Sequence changes in a nanobody designed against a DUF86 domain-containing protein

The target is a bacterial DUF86 domain-containing protein: MIDRELVTRKMVLIAADLSTLEAVARKDRASYLASPTDELVAERLLERMIGRMIDINFHVITEAGQPPPADYYESFIRLSRLGALDHEFATRIAGCAGLRNRIVHEYDEIDPARVHEALQSAVEDIPAYLRRINEYLGQAPG

The starting nanobody, numbered sequentially along its chain, was: DVQLQASGGGSVQAGGSLRLSCVASQNISRRSILGWYRQVPGSQRERVALILNSVSDYAGSVEGRFTISRDNAKNSIYLQMNNLKPEDSAVYYCRAFETPLYWGQGTQVTVSS

Predicted complex (target, then binder):
């Protein structure tokens, strides 16, 4: 059975970071690349927000009686099979798993221009993810 | 195209209280994340409080002094602000996460020493 309070708390924490992420995303590429502070903020926020999304994914999948996903990318795809995300959206947002991995483990090799590009998608996709999970929880038994 | 209208601002001396209200122009899903934000001139909007169901989250600077609440029957959220400080002076806005990003009109809160 899905722990609705746990998932809700994680969703609120993801939402808590959104306005800061949006502020950094509004900077054009040149301004972002000229600002080591903005780069650090964006990377920290993306790592934290994506990690919480992955935590939600694993929880939903395992409470649906399925084996844990093989990796973080698959965790998003599995949500589409459960009907929580449509397949096209799930495929698009699943790419964030690779980004999060690089931020956590390979930060000396992160290309800030690619992070800035990812911000442009994240400011739309993360709220959309939250809406879809919220709707799915409203439909689930219990 | 849901619009959120914040109201209830005003001038108050430090230590005082205000209650802000925000009403939506259309019904908002009771599963929607709602929040209060504030902005001083020249700065970005900052999170003040968020609510989803019975779960609330507060900025550290307001925790223990501010309380967010929601009334789904009235399509409204509220911010009870107690023990106000001059640094709480800002334009306050409300936001719903299940609509396109749209900041309605804010309400000015001014706290004098």

Every structure and every effect on binding described here was predicted by computer, and none was measured.

1. The starting design served as the parent for p.Asp57Gly+p.Glu98Pro, which ranked worse. Asp57 in CDR2 had rested against the target's Val12, which glycine, lacking a side chain, only grazed. Position 98 in CDR3 made little contact as either residue. The nanobody's Asn53 gained a hydrogen bond to target Asn134, but its Phe97 stopped packing against target Ala15. The lost packing may have outweighed the new bond.

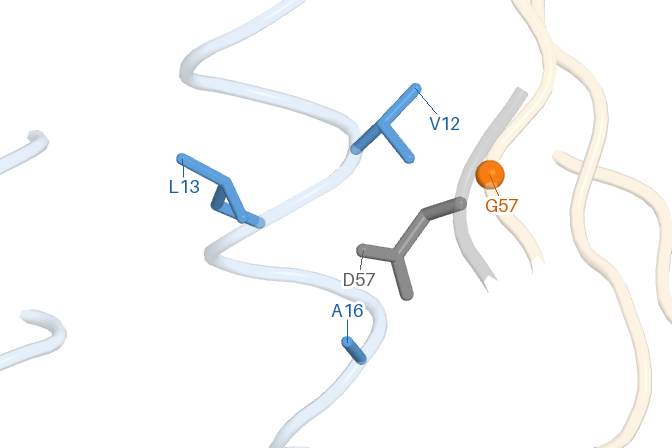
The site of p.Asp57Gly with target Val12, Leu13 and Ala16, showing the old side chain in gray, the new one in orange and target residues in blue. These views use one predicted model apiece and draw its polar contacts as dashes; the description keeps to bonds found in a majority of the models.

2. With p.Ile33Leu+p.Leu52Asp, predicted affinity fell sharply, and the nanobody could not be placed reliably on the target. Ile33 in CDR1 had packed against the target's Met11 and Ala15, and Leu52 in CDR2 against its Thr8 and Met11. Burying a charged aspartate on this largely nonpolar helical surface was probably costly, although the altered branching at position 33 may also have mattered.

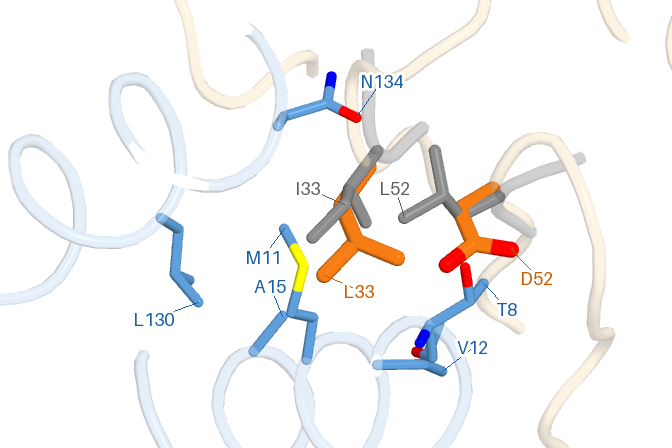
The changes p.Leu52Asp+p.Ile33Leu, laid onto the parent's pose, with target Thr8, Met11, Val12, Ala15, Leu130 and Asn134.

3. The mutant p.Ile33Glu+p.Phe97Asp came out far behind in the prediction, with no dependable binding pose. In the parent, Ile33 and Phe97 together covered the target's Met11, Ala15 and Leu18. These nonpolar side chains could offer a carboxylate nothing in exchange for the water it would shed, a likely penalty at both positions.

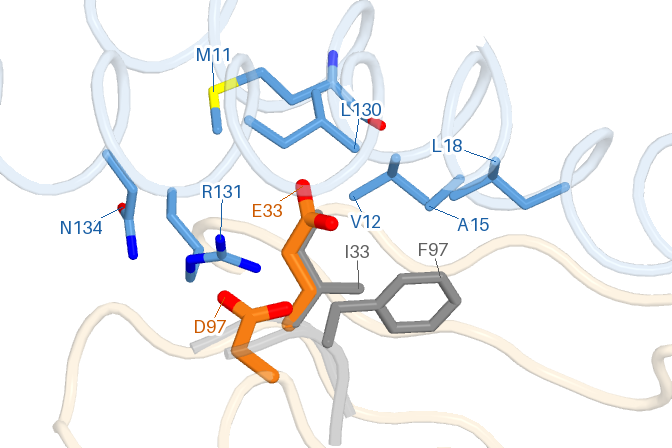
The changes p.Ile33Glu+p.Phe97Asp, laid onto the parent's pose, near target Met11, Ala15, Leu18 and Leu130.

4. Computed binding went down steeply for p.Leu52Tyr+p.Arg95Ala, and the arrangement of the complex became uncertain. Alanine could not keep the salt bridge between Arg95 in CDR3 and the target's Glu22. Tyrosine, meanwhile, put a large ring where leucine had fitted against target Thr8 and Met11. Either change could have been responsible.

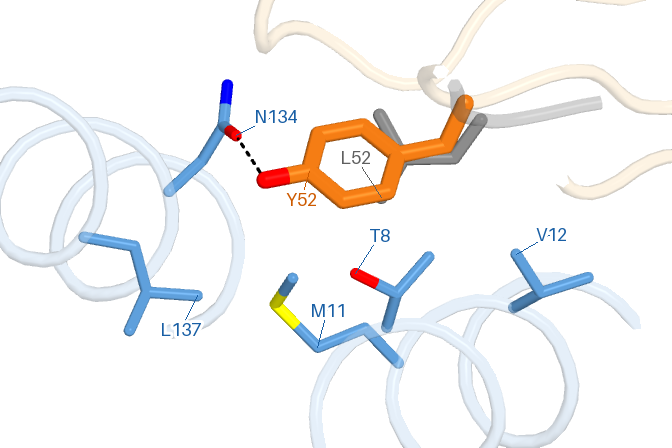
The site of p.Leu52Tyr with target Thr8, Met11, Val12, Asn134 and Leu137.

5. The pair p.Leu50Phe+p.Leu52Tyr ranked far worse and yielded no trustworthy pose. Leu50 in CDR2 had lain across the target's Val12, Ala15 and Ala16. Because alanines let a partner come close to the helix backbone, there may have been too little room for aromatic rings here and at position 52. Arg95 was intact this time, so a large decline did not require its removal.

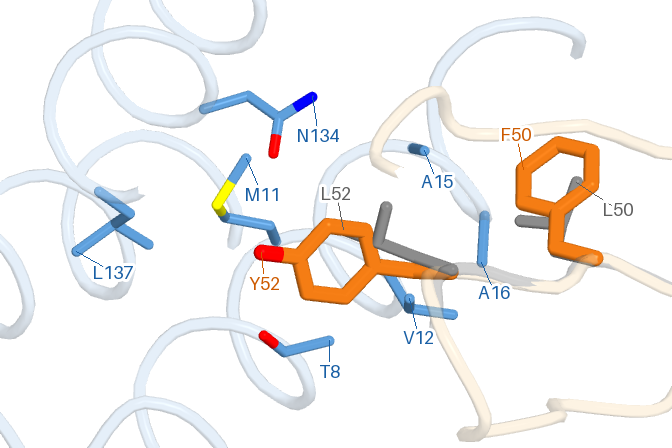
The changes p.Leu52Tyr+p.Leu50Phe, laid onto the parent's pose, near target Thr8, Met11, Val12, Ala15 and Ala16.

6. The single change p.Leu101Thr ranked better and was carried forward in a new parent. Leu101 in CDR3 had only brushed the target's Glu22, and threonine made no lasting contact with the target. A smaller, more polar residue may have suited this position beside an acidic side chain, but the contacts did not explain the gain.

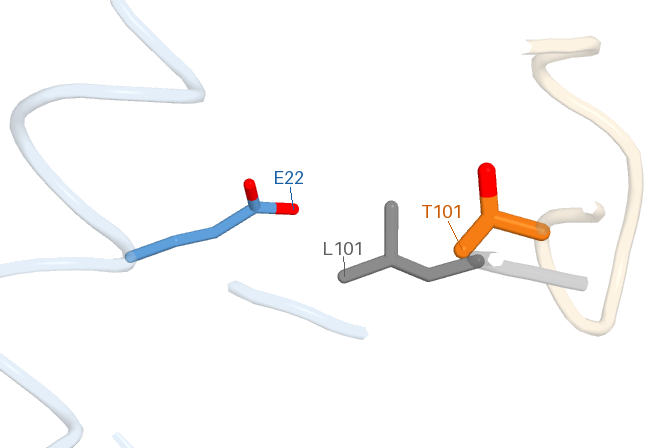
The site of p.Leu101Thr with target Glu22.

7. For p.Arg31Gly+p.Ile33Phe+p.Leu50Val+p.Ser56Gly, predicted affinity fell by a wide margin. Gly31 in CDR1 kept a backbone hydrogen bond to the target's Asn134 but lost the arginine's contacts around target Asn134, Glu135 and Gly138. Phe33 reached target Met11 and Val12 as well as Ala15 and Leu130, whereas the shorter Val50 gave up Leu50's packing and merely skimmed Val12. Position 56 remained peripheral. Elsewhere, the nanobody's Arg47 gained a hydrogen bond to the backbone of target Ala16, and its Phe97 lost its packing on target Ala15. A larger residue at 33 and a smaller one at 50 may together have spoiled the fit against the helix.

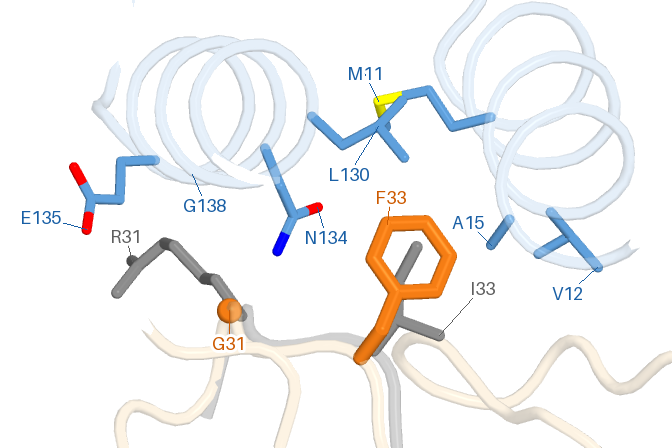
The changes p.Ile33Phe+p.Arg31Gly with target Met11, Val12, Ala15, Leu130, Asn134, Glu135 and Gly138.

8. On its own, p.Leu50Arg sent computed binding far down and left the pose unresolved. It put a long, charged side chain where leucine had covered the target's Val12, Ala15 and Ala16, none of which could neutralize it. Taken with the phenylalanine and valine mutants, this suggested that the site favored a nonpolar residue of about leucine's size.

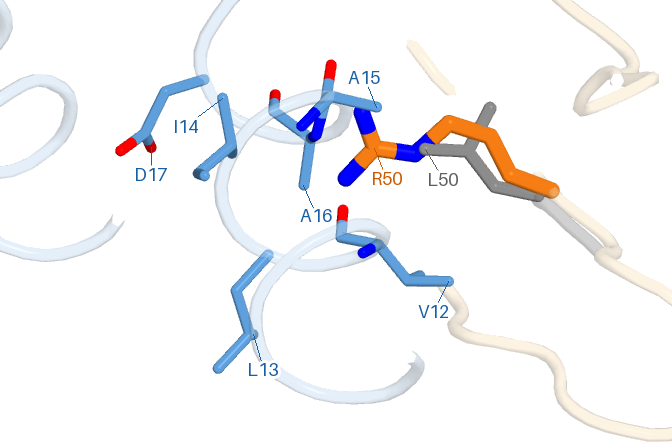
The change p.Leu50Arg, laid onto the parent's pose, with the target stretch from Val12 to Asp17.

9. The mutant p.Leu52Gly+p.Asn53Ser+p.Ser56Gly+p.Glu98Lys ranked far worse, and no convincing complex emerged. Of the replaced residues, only Leu52 had packed firmly, against the target's Thr8, Met11 and Asn134, so its loss was the likeliest cause. The added glycines could also have loosened CDR2, and Lys98 brought a positive charge to a position near target Arg131.

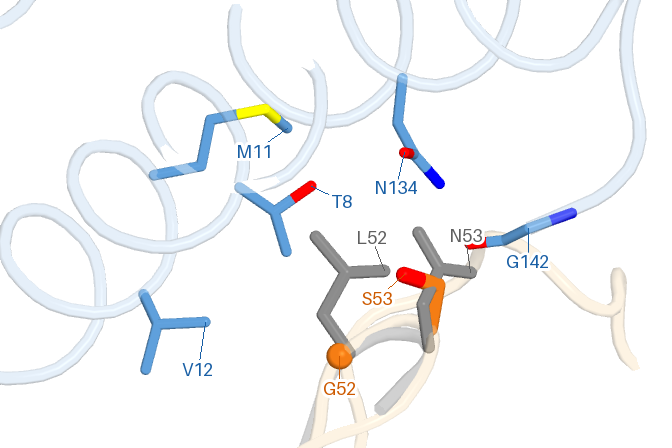
The changes p.Leu52Gly+p.Asn53Ser, laid onto the parent's pose, with target Thr8, Met11, Val12, Asn134 and Gly142.

10. Predicted affinity was essentially unchanged by p.Asn53Asp, and the parent was retained. Asn53 in CDR2 had made only glancing contact with the target's Thr8 and Asn134, and aspartate kept just the light touch on Thr8. The charge was presumably tolerated because this position lay at the rim of the interface, within reach of water.

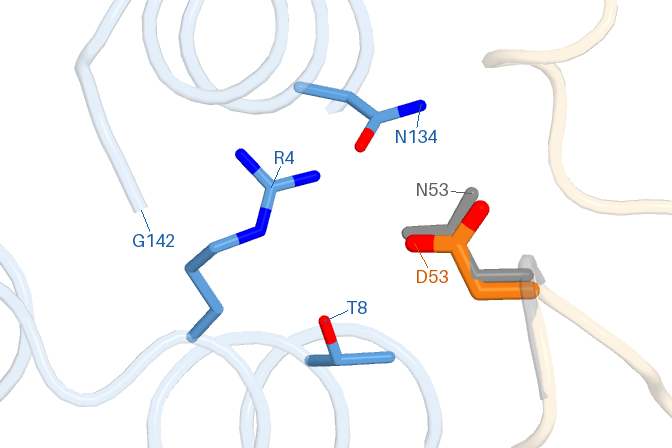
The site of p.Asn53Asp with target Arg4, Thr8, Asn134 and Gly142.

11. With p.Asn53Tyr+p.Phe97Thr, computed binding went up, and this mutant became the parent. Tyr53, like the asparagine, only brushed the target's Thr8 and Asn134. Thr97 exchanged the ring's packing on target Ala15 and Leu18 for light contact with those residues and with Pro127 and Leu130. The gains appeared nearby, where the nanobody's Ile33 now packed on target Met11 and its Leu52 on target Val12. A smaller residue at 97 may have let these neighbors settle closer, though its effect could not be separated from that of Tyr53.

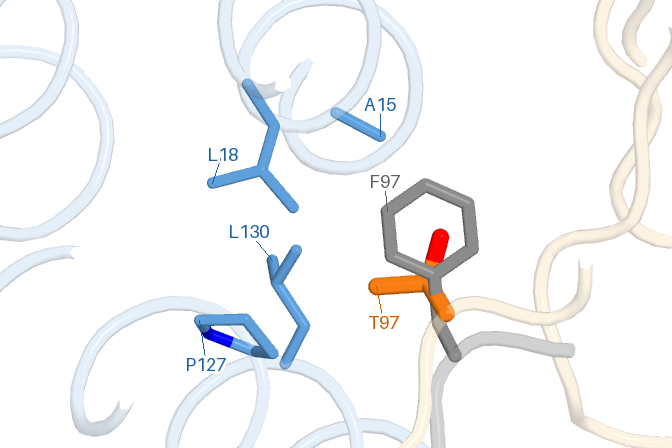
The site of p.Phe97Thr with target Ala15, Leu18, Pro127 and Leu130.

12. The changes p.Leu52Asn+p.Arg95Leu put the mutant far behind in the prediction, without a reliable pose. Polar asparagine replaced a leucine that had packed on the target's Thr8, Met11, Val12 and Asn134, while leucine at 95 could not form the salt bridge to target Glu22. As in mutant 4, nonpolar packing and a charge pair were altered together, so their shares of the decline remained unknown.

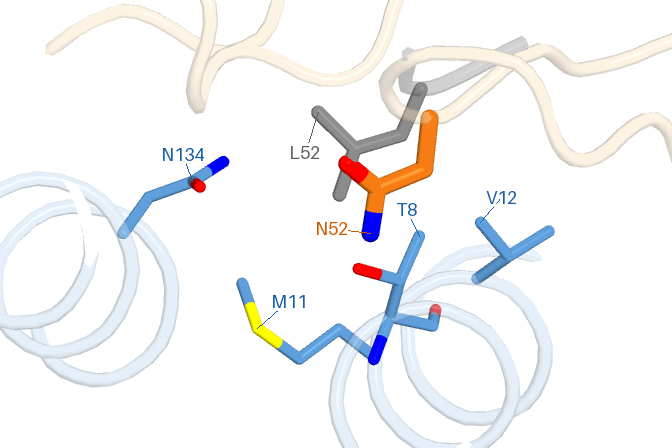
The change p.Leu52Asn, laid onto the parent's pose, with target Thr8, Met11, Val12 and Asn134.

13. Predicted affinity fell a long way with p.Thr97Asp+p.Thr99Ala. Asp97 lost the threonine's light contacts with the target's Ala15, Leu18, Pro127 and Leu130, and the nanobody's Ile33 no longer packed on target Met11. Ala99 did pack against target Arg131, where Thr99 had made no stable contact. Together with mutant 3, the result suggested that a negative charge at 97 was poorly suited to its nonpolar surroundings.

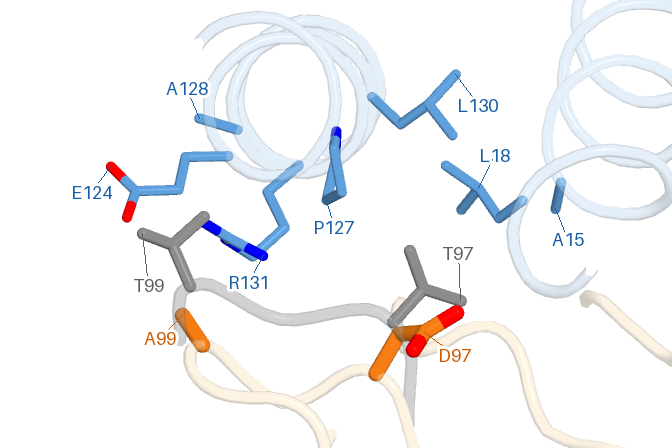
The changes p.Thr97Asp+p.Thr99Ala with target Ala15, Leu18, Glu124, Pro127, Ala128, Leu130 and Arg131.

14. The mutant p.Arg31Gly+p.Ser32Asn+p.Asp57Asn+p.Glu98Tyr came out far ahead in the prediction and became the parent. Glu98 had packed only on the target's Arg131, but Tyr98 extended across Leu130, Arg131 and Asn134, plausibly because a broad ring could cover both a leucine and the aliphatic stem of an arginine. The nanobody's unchanged Thr99 now packed on target Pro127 and Ala128 and hydrogen-bonded to the backbone of target Glu124. Gly31 shed the arginine's packing but kept the backbone hydrogen bond to target Asn134. Asn57 still rested on target Val12, and position 32 stayed out of steady contact. Closer engagement of CDR3 seemed the best explanation, although none of these changes was tested alone.

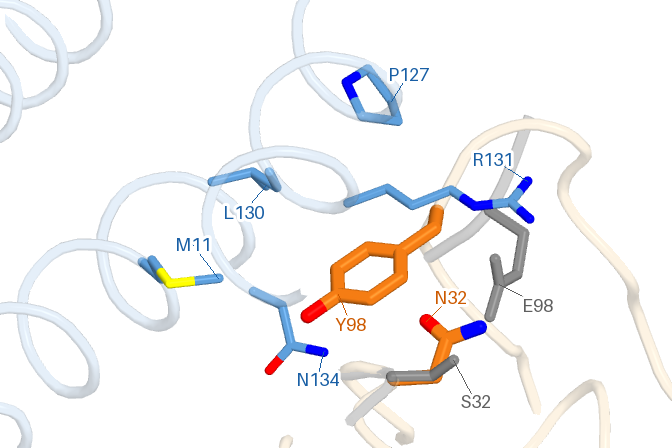
The changes p.Glu98Tyr+p.Ser32Asn with target Met11, Pro127, Leu130, Arg131 and Asn134.

15. Computed binding went down heavily for p.Thr97Pro+p.Thr99Ala. In the parent, Thr99 had hydrogen-bonded to the backbone of the target's Glu124 and Ala128, packed on Pro127 and Ala128, and bonded to Arg131 through its own backbone. Ala99 kept none of this. Pro97 still grazed target Leu18 and Pro127 but no longer Ala15. Losing the threonine hydroxyl at 99 probably mattered, and proline may also have bent the loop away from its earlier shape.

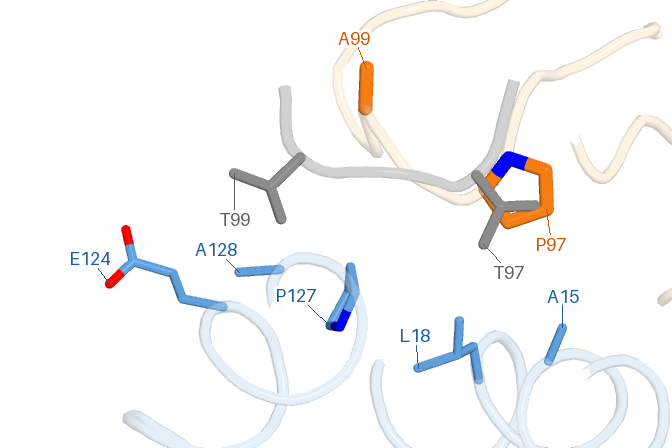
The changes p.Thr99Ala+p.Thr97Pro with target Ala15, Leu18, Glu124, Pro127 and Ala128.

16. The combination p.Arg30Asp+p.Gly31Arg+p.Tyr98Ile+p.Thr99Arg ranked far worse. Ile98 packed on the target's Arg131 but not on Leu130 or Asn134. Arg99 formed a salt bridge with target Glu124 and kept contact with Pro127 and Arg131, yet lost the hydrogen bonds to the target backbone and the packing on Ala128. The nanobody's Arg31 and Tyr53 gained packing on target Asn134, while its Ile33 lost target Met11, and position 30 remained out of steady contact. The new salt bridge apparently could not make up for the close fit of tyrosine and threonine.

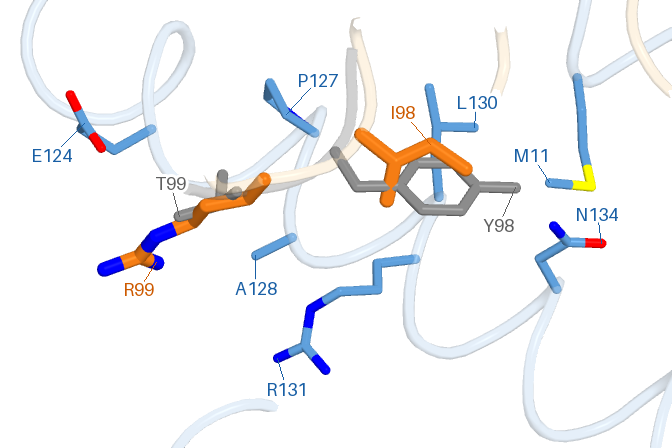
The changes p.Thr99Arg+p.Tyr98Ile with target Met11, Glu124, Pro127, Ala128, Leu130, Arg131 and Asn134.

Mutant 14 was the best design overall, with a confidently modelled interface and predicted binding far above that of the starting nanobody. It carried p.Arg31Gly+p.Ser32Asn+p.Asn53Tyr+p.Asp57Asn+p.Phe97Thr+p.Glu98Tyr+p.Leu101Thr, accumulated through mutants 6, 11 and 14.

Its sequence was: DVQLQASGGGSVQAGGSLRLSCVASQNISRGNILGWYRQVPGSQRERVALILYSVSNYAGSVEGRFTISRDNAKNSIYLQMNNLKPEDSAVYYCRATYTPTYWGQGTQVTVSS

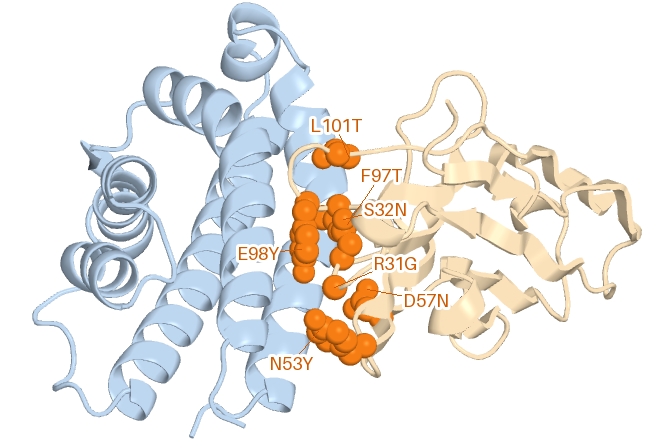
The whole final complex, with the target in pale blue, the nanobody in pale orange and the side chains that differ from the start as orange spheres.

Against this target, the predictions favored medium-sized aliphatic side chains on the helical face formed by its Thr8, Met11, Val12, Ala15 and Ala16. The nanobody supplied these through Ile33, Leu50 and Leu52, flanked by Val55 and Asn57. Every mutant that altered position 33, 50 or 52 ranked far worse, though only p.Leu50Arg did so as a single change. Farther along that helix, the nanobody's Arg95 paired with target Glu22, and framework residues Tyr37, Gln44 and Arg47 met target Ser19, Ala23 and Arg26, and Ala16, respectively. Those framework positions were never varied, and Arg95 was replaced only together with Leu52.

On the target helix running from Glu124 to Asn134, the predictions favored an aromatic residue at nanobody position 98 and a small hydroxyl-bearing one at 99, supported by a compact, uncharged threonine at 97. Target Asn134 also formed hydrogen bonds with Tyr53 and with the backbone of nanobody residue 31, which needed no side chain for that bond. At the rim, position 53 tolerated a charge and position 101 did better with threonine than leucine. The predictions argued against charges on the nonpolar patch, against enlarging or shrinking the aliphatic residues that covered it, and against giving up close packing and hydrogen bonds in CDR3 for a new salt bridge.